# Sixteen rounds aside: reading a nanobody interface

The target was a PCRF domain-containing protein from Chloroflexota, possibly just one domain of it: MDALKQEVRQAWEERVIEAQTKIWETIEPELARWQYEQMNAQRLLSKAQDQAGRETWQTQVDVYQMLVIEAENDLEKEQEELALCEAMIAEIDADLAASD

The binder was a 124-residue nanobody, which started as: QVQLQESGGGLVQAGGSLRLSCAASGRTDSIEYMGWFRQAPGKEREFVAAIRLSSGNTYDADSVKGRFAISRDNAKNTVYLQMNSLKPEDTAVYYCAAFNIVLSGGSPRIEVYWGQGTQVTVSS

Co-folded model of the target and the binder:
């Protein structure tokens, strides 16, 4: 029983690592990059001197905003996965601690 | 290399609905996103909604959230904008756009293709 619980626990831990890896290696770097690019596009928009330039940089700002939202949604999804996995691990740990 | 053909614009009373369509043709295999922008008289063009073609994930501007819905038909390379609860302030030329983000040496570049626009007029 305890060996089986440890195998199930390990499966949840592997999902934690998978979610953390996505956050650290992909989602957070993308979010930071898109926020930076949006800020730079906003600066260039403020300096635009004709309608063509304003439309160009406004489009960039809007697309980077969409990318920021996409990355924020991906982050929230993985944070919810982490919370689920951590709750399941805590339940297993409580069960193991209750065993004598 | 990408052509966009819009349809579905017109005149509608406030509170009414319209459905815009945009069909993409040409070199469509590189398109990551399609969406809609609009430009009202005397105003700058603004983002309305977009969809990532691979995932179906959608993104709406705050001004249209809950009233407009973008959707796709990948088999037809077509996106739709369902516009409900229309208001006079929604009056604009609506432009279809197709775009993708190209990462070259760590610097992103956005390639955008535009349609000709379709007029939407909402009367009070």

Let's begin at the site, a helical surface of the target. There, the nonpolar side chains of W34, V63, Y64, M66 and L67 lay among polar ones such as R33, E37, T59, D62 and E70. The nanobody's CDR3 loop covered much of the nonpolar patch, CDR1 and CDR2 met M66 and E70, and framework residues lay against T59 and D62. Positions are numbered sequentially along each chain, without an antibody numbering scheme.

Every structure and every change in binding that follows came from computation, with nothing measured. A script chose the mutations, and each round was compared with the best design so far.

## Round 1: L to I at position 103

Changing L to I at position 103, in CDR3, made no real difference to predicted binding, and the starting design stayed. The leucine had no steady contact with the target, and isoleucine only grazed the target's W34. The binder's I101 also picked up packing against W34, but these additions apparently counted for little.

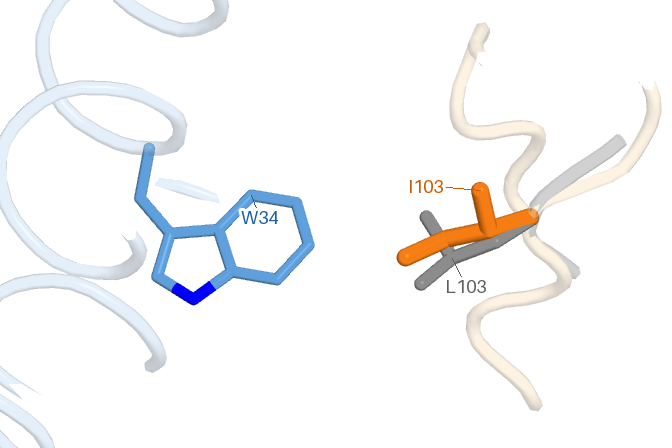
L to I at binder position 103 beside target W34, with the old side chain in gray, the new one in orange and target residues in blue. Throughout, dashed lines are the polar contacts of just the one model drawn; the discussion ignores those that don't recur across predictions.

## Round 2: A to M at position 50, F to Y at position 99

A to M at position 50, in CDR2, came with F to Y at position 99, in CDR3. The predicted effect was negative, and both were dropped. Beforehand, A50 had brushed the target's M66, while F99 rested on V63 and M66. Afterwards the nanobody could not be placed with confidence, so we have no new contacts to read. Methionine may have crowded the interface, or tyrosine's hydroxyl may have suited the nonpolar surface poorly.

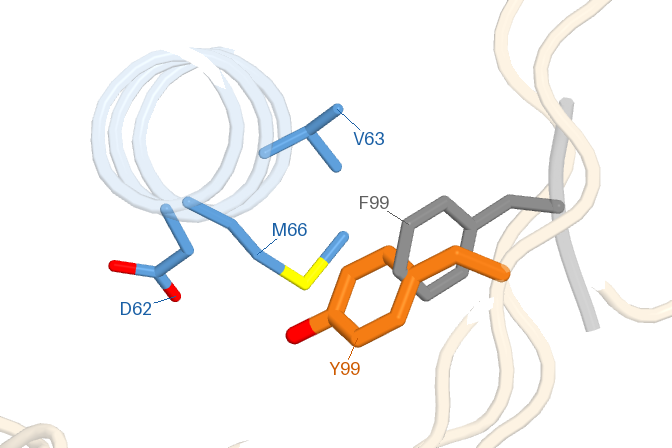
F to Y at binder position 99, with target D62, V63 and M66.

## Round 3: P to T at position 108

P to T at position 108, in CDR3, gave a predicted gain and was carried forward. Threonine lay against the same target residues as proline, W34, E37 and Y64, while the binder's F37 lost its packing on D62. Those contacts don't explain the gain. One possibility is that threonine, with both a methyl and a hydroxyl, better suited a spot where aromatic rings met an acid.

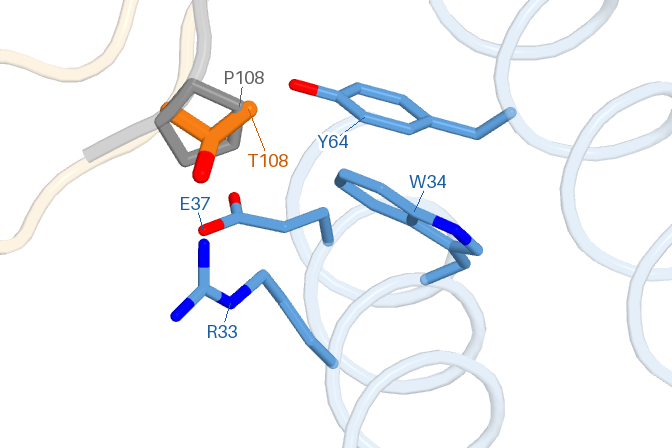
P to T at binder position 108, with target R33, W34, E37 and Y64.

## Round 4: I to L at position 101, R to L at position 109

Two CDR3 mutations, I to L at position 101 and R to L at position 109, produced a predicted loss and were discarded. Leucine at 101 still met the target's W34 and L67, while leucine at 109 gave up arginine's light touch on Y64. Elsewhere, the binder's T108 came away from Y64, and its R45 from E55. The loop may have shifted, though we can't assign that to either mutation.

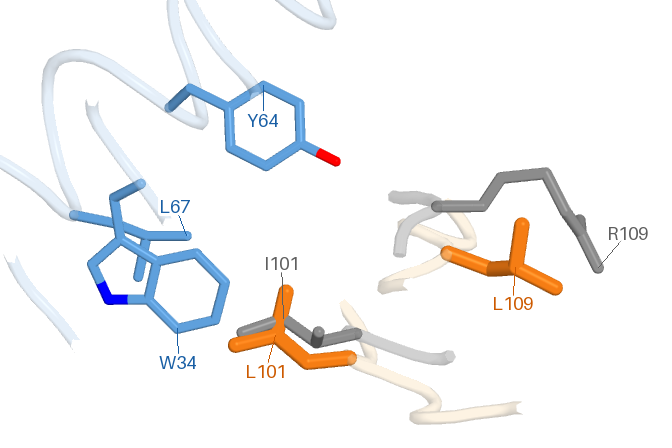
I to L at binder position 101 and R to L at 109, with target W34, Y64 and L67.

## Round 5: A to V at position 50, I to V at position 110

With A to V at position 50 and I to V at position 110, the predicted effect was strongly negative, and neither was kept. A50 had been sitting against the target's M66. I110, in CDR3, had covered Q60, V63 and Y64, and its backbone had hydrogen-bonded to Q60. The mutant yielded no reliable binding arrangement. Extra bulk at 50 could have been responsible, as could removing a carbon from the well-engaged side chain at 110.

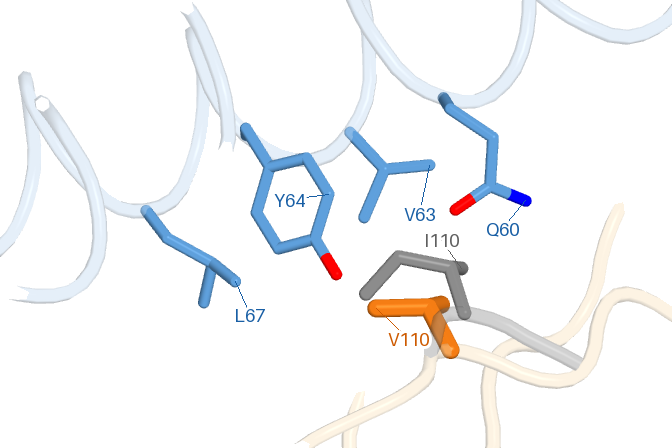
I to V at binder position 110, with target Q60, V63, Y64 and L67.

## Round 6: I to V at position 31, T to P at position 108

I to V at position 31, in CDR1, together with T to P at position 108, led to a predicted loss, so the best design so far stood. Neither residue at 31 had steady contact with the target. Proline again met W34, E37 and Y64, but the binder's I110 lost its backbone hydrogen bond to Q60, its Y33 left L67, and its R45 left E55. Since round 3 had isolated the swap at 108, the returning proline is the likelier cause.

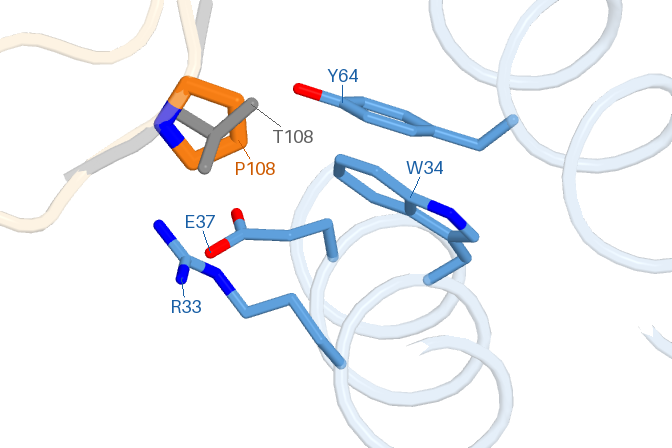
T to P at binder position 108, with target R33, W34, E37 and Y64.

## Round 7: A to L at position 50, T to V at position 108

The predicted effect of A to L at position 50 plus T to V at position 108 was negative, and the pair was set aside. Leucine stayed against the target's M66. Valine kept E37 and Y64 but lost W34, and hydrogen bonds from the binder's Q39 to E55 and from its I110 backbone to Q60 disappeared. Valine is shaped like threonine without the hydroxyl, so that group may have mattered. But notice that position 50 had been enlarged here too, which could equally explain the result.

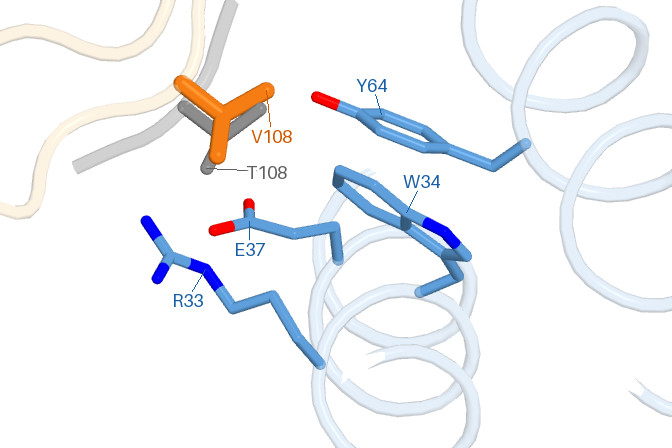
T to V at binder position 108, with target R33, W34, E37 and Y64.

## Round 8: S to R at position 55

For S to R at position 55, in CDR2, the predicted effect was positive, and this became the best design so far. Serine had scarcely reached the target's E70. Arginine lay against it and formed salt bridges with both E70 and D74, while the binder's N57 gained a hydrogen bond to E70. The likely lesson is that a long, positively charged side chain could span two acids on neighboring turns of the helix.

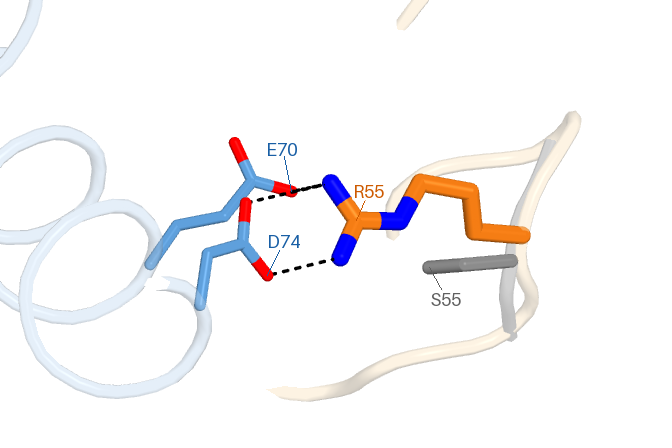
S to R at binder position 55, with target E70 and D74.

## Round 9: R to Q at position 52

R to Q at position 52, also in CDR2, brought a predicted loss, and arginine stayed. It had both packed against the target's E70 and made a salt bridge with it. Glutamine offered only a hydrogen bond, and the binder's N57 lost its own bond to E70. A neutral amide, it seems, could not replace the positive charge, even with R55 nearby.

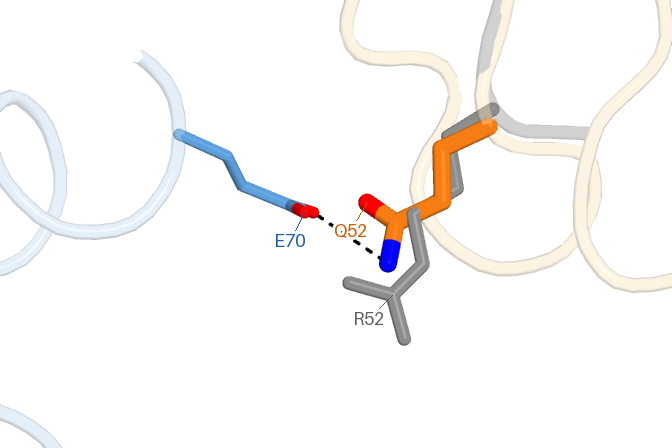
R to Q at binder position 52, with target E70.

## Round 10: G to Y at position 106

G to Y at position 106, in CDR3, left predicted binding essentially unchanged and was not adopted. By this stage glycine made only glancing contact with the target's R33. Tyrosine hydrogen-bonded to R33, but through its backbone, as glycine had in the starting design. The ring found no packing partner, which may be why it added nothing.

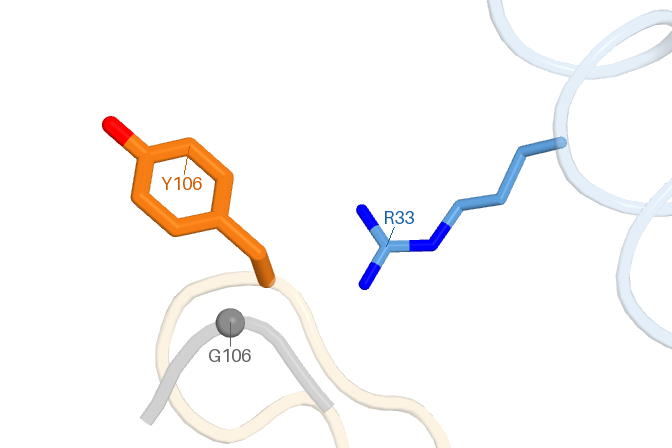
G to Y at binder position 106, with target R33.

## Round 11: I to M at position 101

I to M at position 101 caused a large predicted loss and was rejected. Methionine still touched the target's W34 and L67, so look at the rest of the binder. T108 lost its packing on E37 and Y64, and Y59 lost its hydrogen bond to E70, although A50 gained contact with M66. Isoleucine branches close to the backbone, and that shape may have held CDR3 in place. Leucine lacks that branch too, and in round 4 T108 had also left Y64.

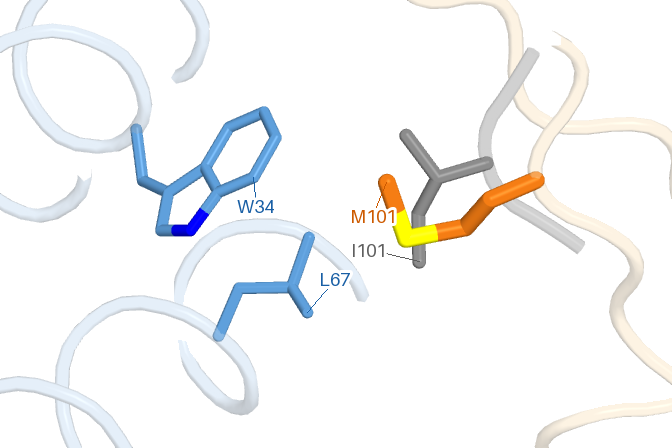
I to M at binder position 101, with target W34 and L67.

## Round 12: L to I at position 103, V to F at position 112

L to I at position 103 and V to F at position 112, both in CDR3, delivered a predicted gain and were kept. At 103, a faint contact with the target's R33 became proper packing. At 112, valine had hardly reached T59, whereas phenylalanine lay across T59 and V63. The binder's I110 lost its backbone hydrogen bond to Q60. The ring plausibly helped by covering more surface, especially as the mutation at 103 had been neutral in round 1. That was in an earlier design, though, so the credit stays with the pair.

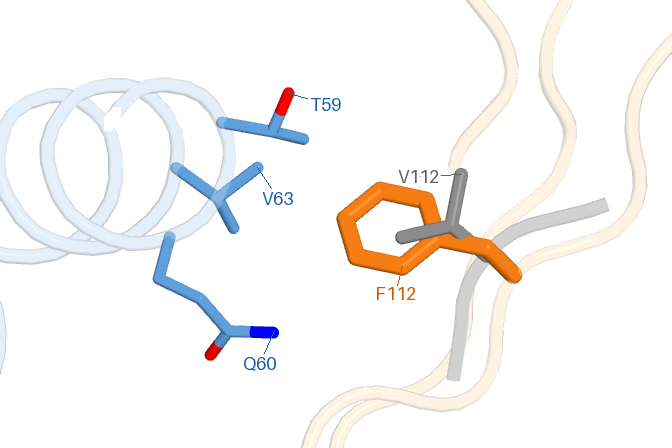
V to F at binder position 112, with target T59, Q60 and V63.

## Round 13: R to E at position 109

The predicted effect of R to E at position 109 was neutral, and arginine remained. Both side chains merely skimmed the target's Y64. Reversing a charge is a drastic mutation, so this suggests that the charge here contributed little to the interface.

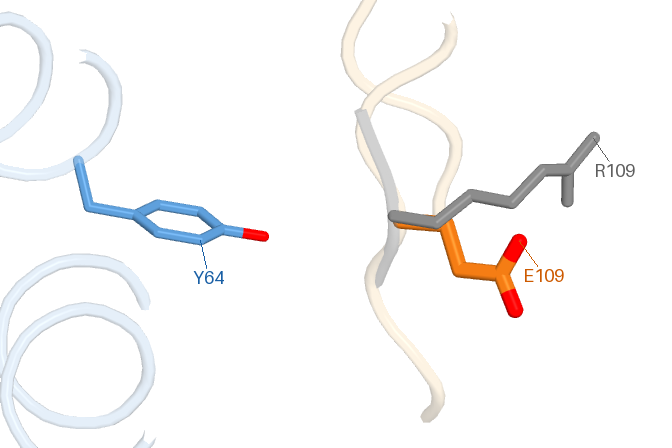
R to E at binder position 109, with target Y64.

## Round 14: S to I at position 107, R to E at position 109

Combining S to I at position 107, in CDR3, with R to E at position 109 gave no clear predicted change, and neither went forward. Position 107 had no lasting contact with the target as serine or isoleucine, and glutamate at 109 again just brushed Y64. Both side chains probably lay outside the working interface.

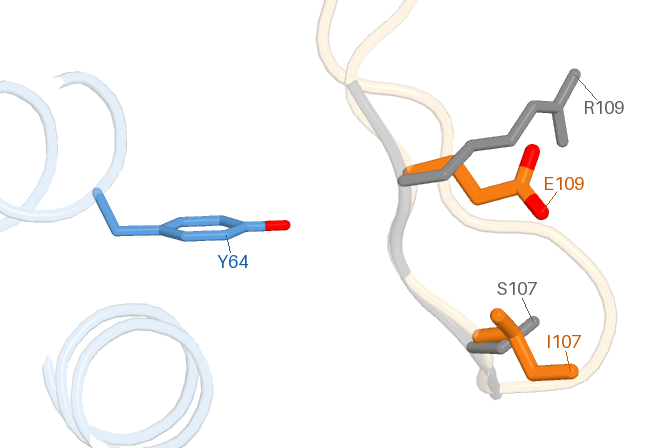
S to I at binder position 107 and R to E at 109, with target Y64.

## Round 15: N to Y at position 57

N to Y at position 57, in CDR2, resulted in a predicted loss, so asparagine was retained. It had been hydrogen-bonding to the target's E70. Tyrosine instead packed on E70 and hydrogen-bonded to D74, but the binder's R55 lost its salt bridge to E70. The bulky ring seems to have won its contacts at the expense of a more valuable polar network.

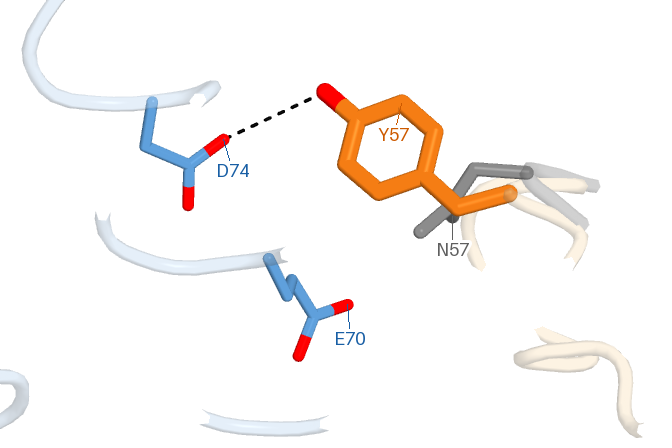
N to Y at binder position 57, with target E70 and D74.

## Round 16: S to I at position 107

On its own, S to I at position 107 left the prediction about level, and serine stayed. Once again neither residue held a contact with the target, so the added nonpolar surface presumably had nothing to cover.

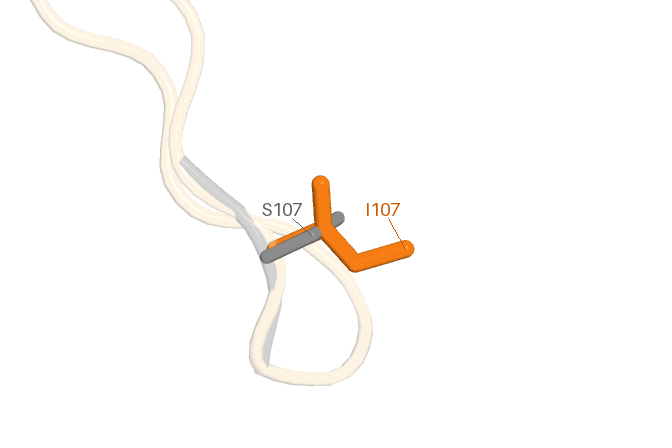
S to I at binder position 107, with no target residue near enough to be drawn.

## The resulting design

The overall best came from round 12: QVQLQESGGGLVQAGGSLRLSCAASGRTDSIEYMGWFRQAPGKEREFVAAIRLSRGNTYDADSVKGRFAISRDNAKNTVYLQMNSLKPEDTAVYYCAAFNIVISGGSTRIEFYWGQGTQVTVSS

It carried S to R at position 55, L to I at 103, P to T at 108 and V to F at 112. Together these gave a large predicted gain over the start, with moderate confidence in the modelled interface.

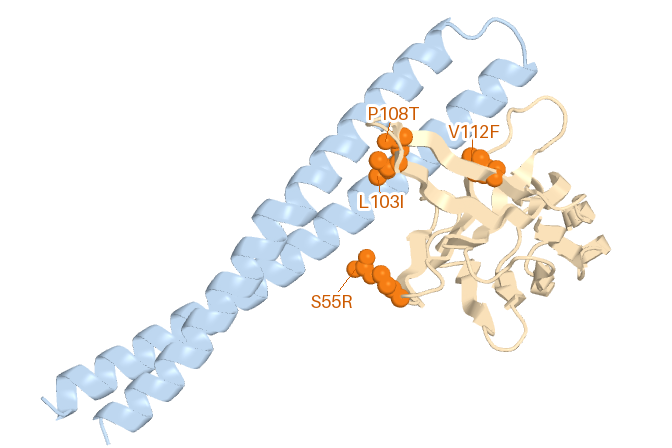
The whole final complex, with the target in pale blue, the binder in pale orange and side chains that differ from the start as orange spheres.

## What this target wants from a binder

First, the predictions favored positive charge facing the target's E70 and D74. The binder's R52 and R55 supplied it, supported by hydrogen bonds to E70 from N57, Y33 and Y59. Neutralizing 52 or putting a bulky ring at 57 was unfavorable.

Second, they favored well-fitted nonpolar side chains in CDR3. The binder's I101 lay on the target's W34 and L67, F99 on V63 and M66, I110 on Q60, V63 and Y64, F112 on T59 and V63, and I103 on R33. Shape appeared to matter, with methionine at 101 especially costly. At 108 they favored threonine, which in the final model packed on E37 and Y64 and hydrogen-bonded to E37.

Third, the framework took part, with the binder's F37 and W114 on the target's T59, F47 on D62, Q39 hydrogen-bonded to E55 and E44 salt-bridged to R54. None of these was mutated, so their importance went untested.

Finally, the predictions argued for keeping alanine at binder position 50, phenylalanine at 99 and isoleucine at 110, although these were only mutated in pairs. The mutations tried at 106, 107 and 109 brought no predicted gain, so effort looks better spent on side chains that can reach the target's acids or its nonpolar patch.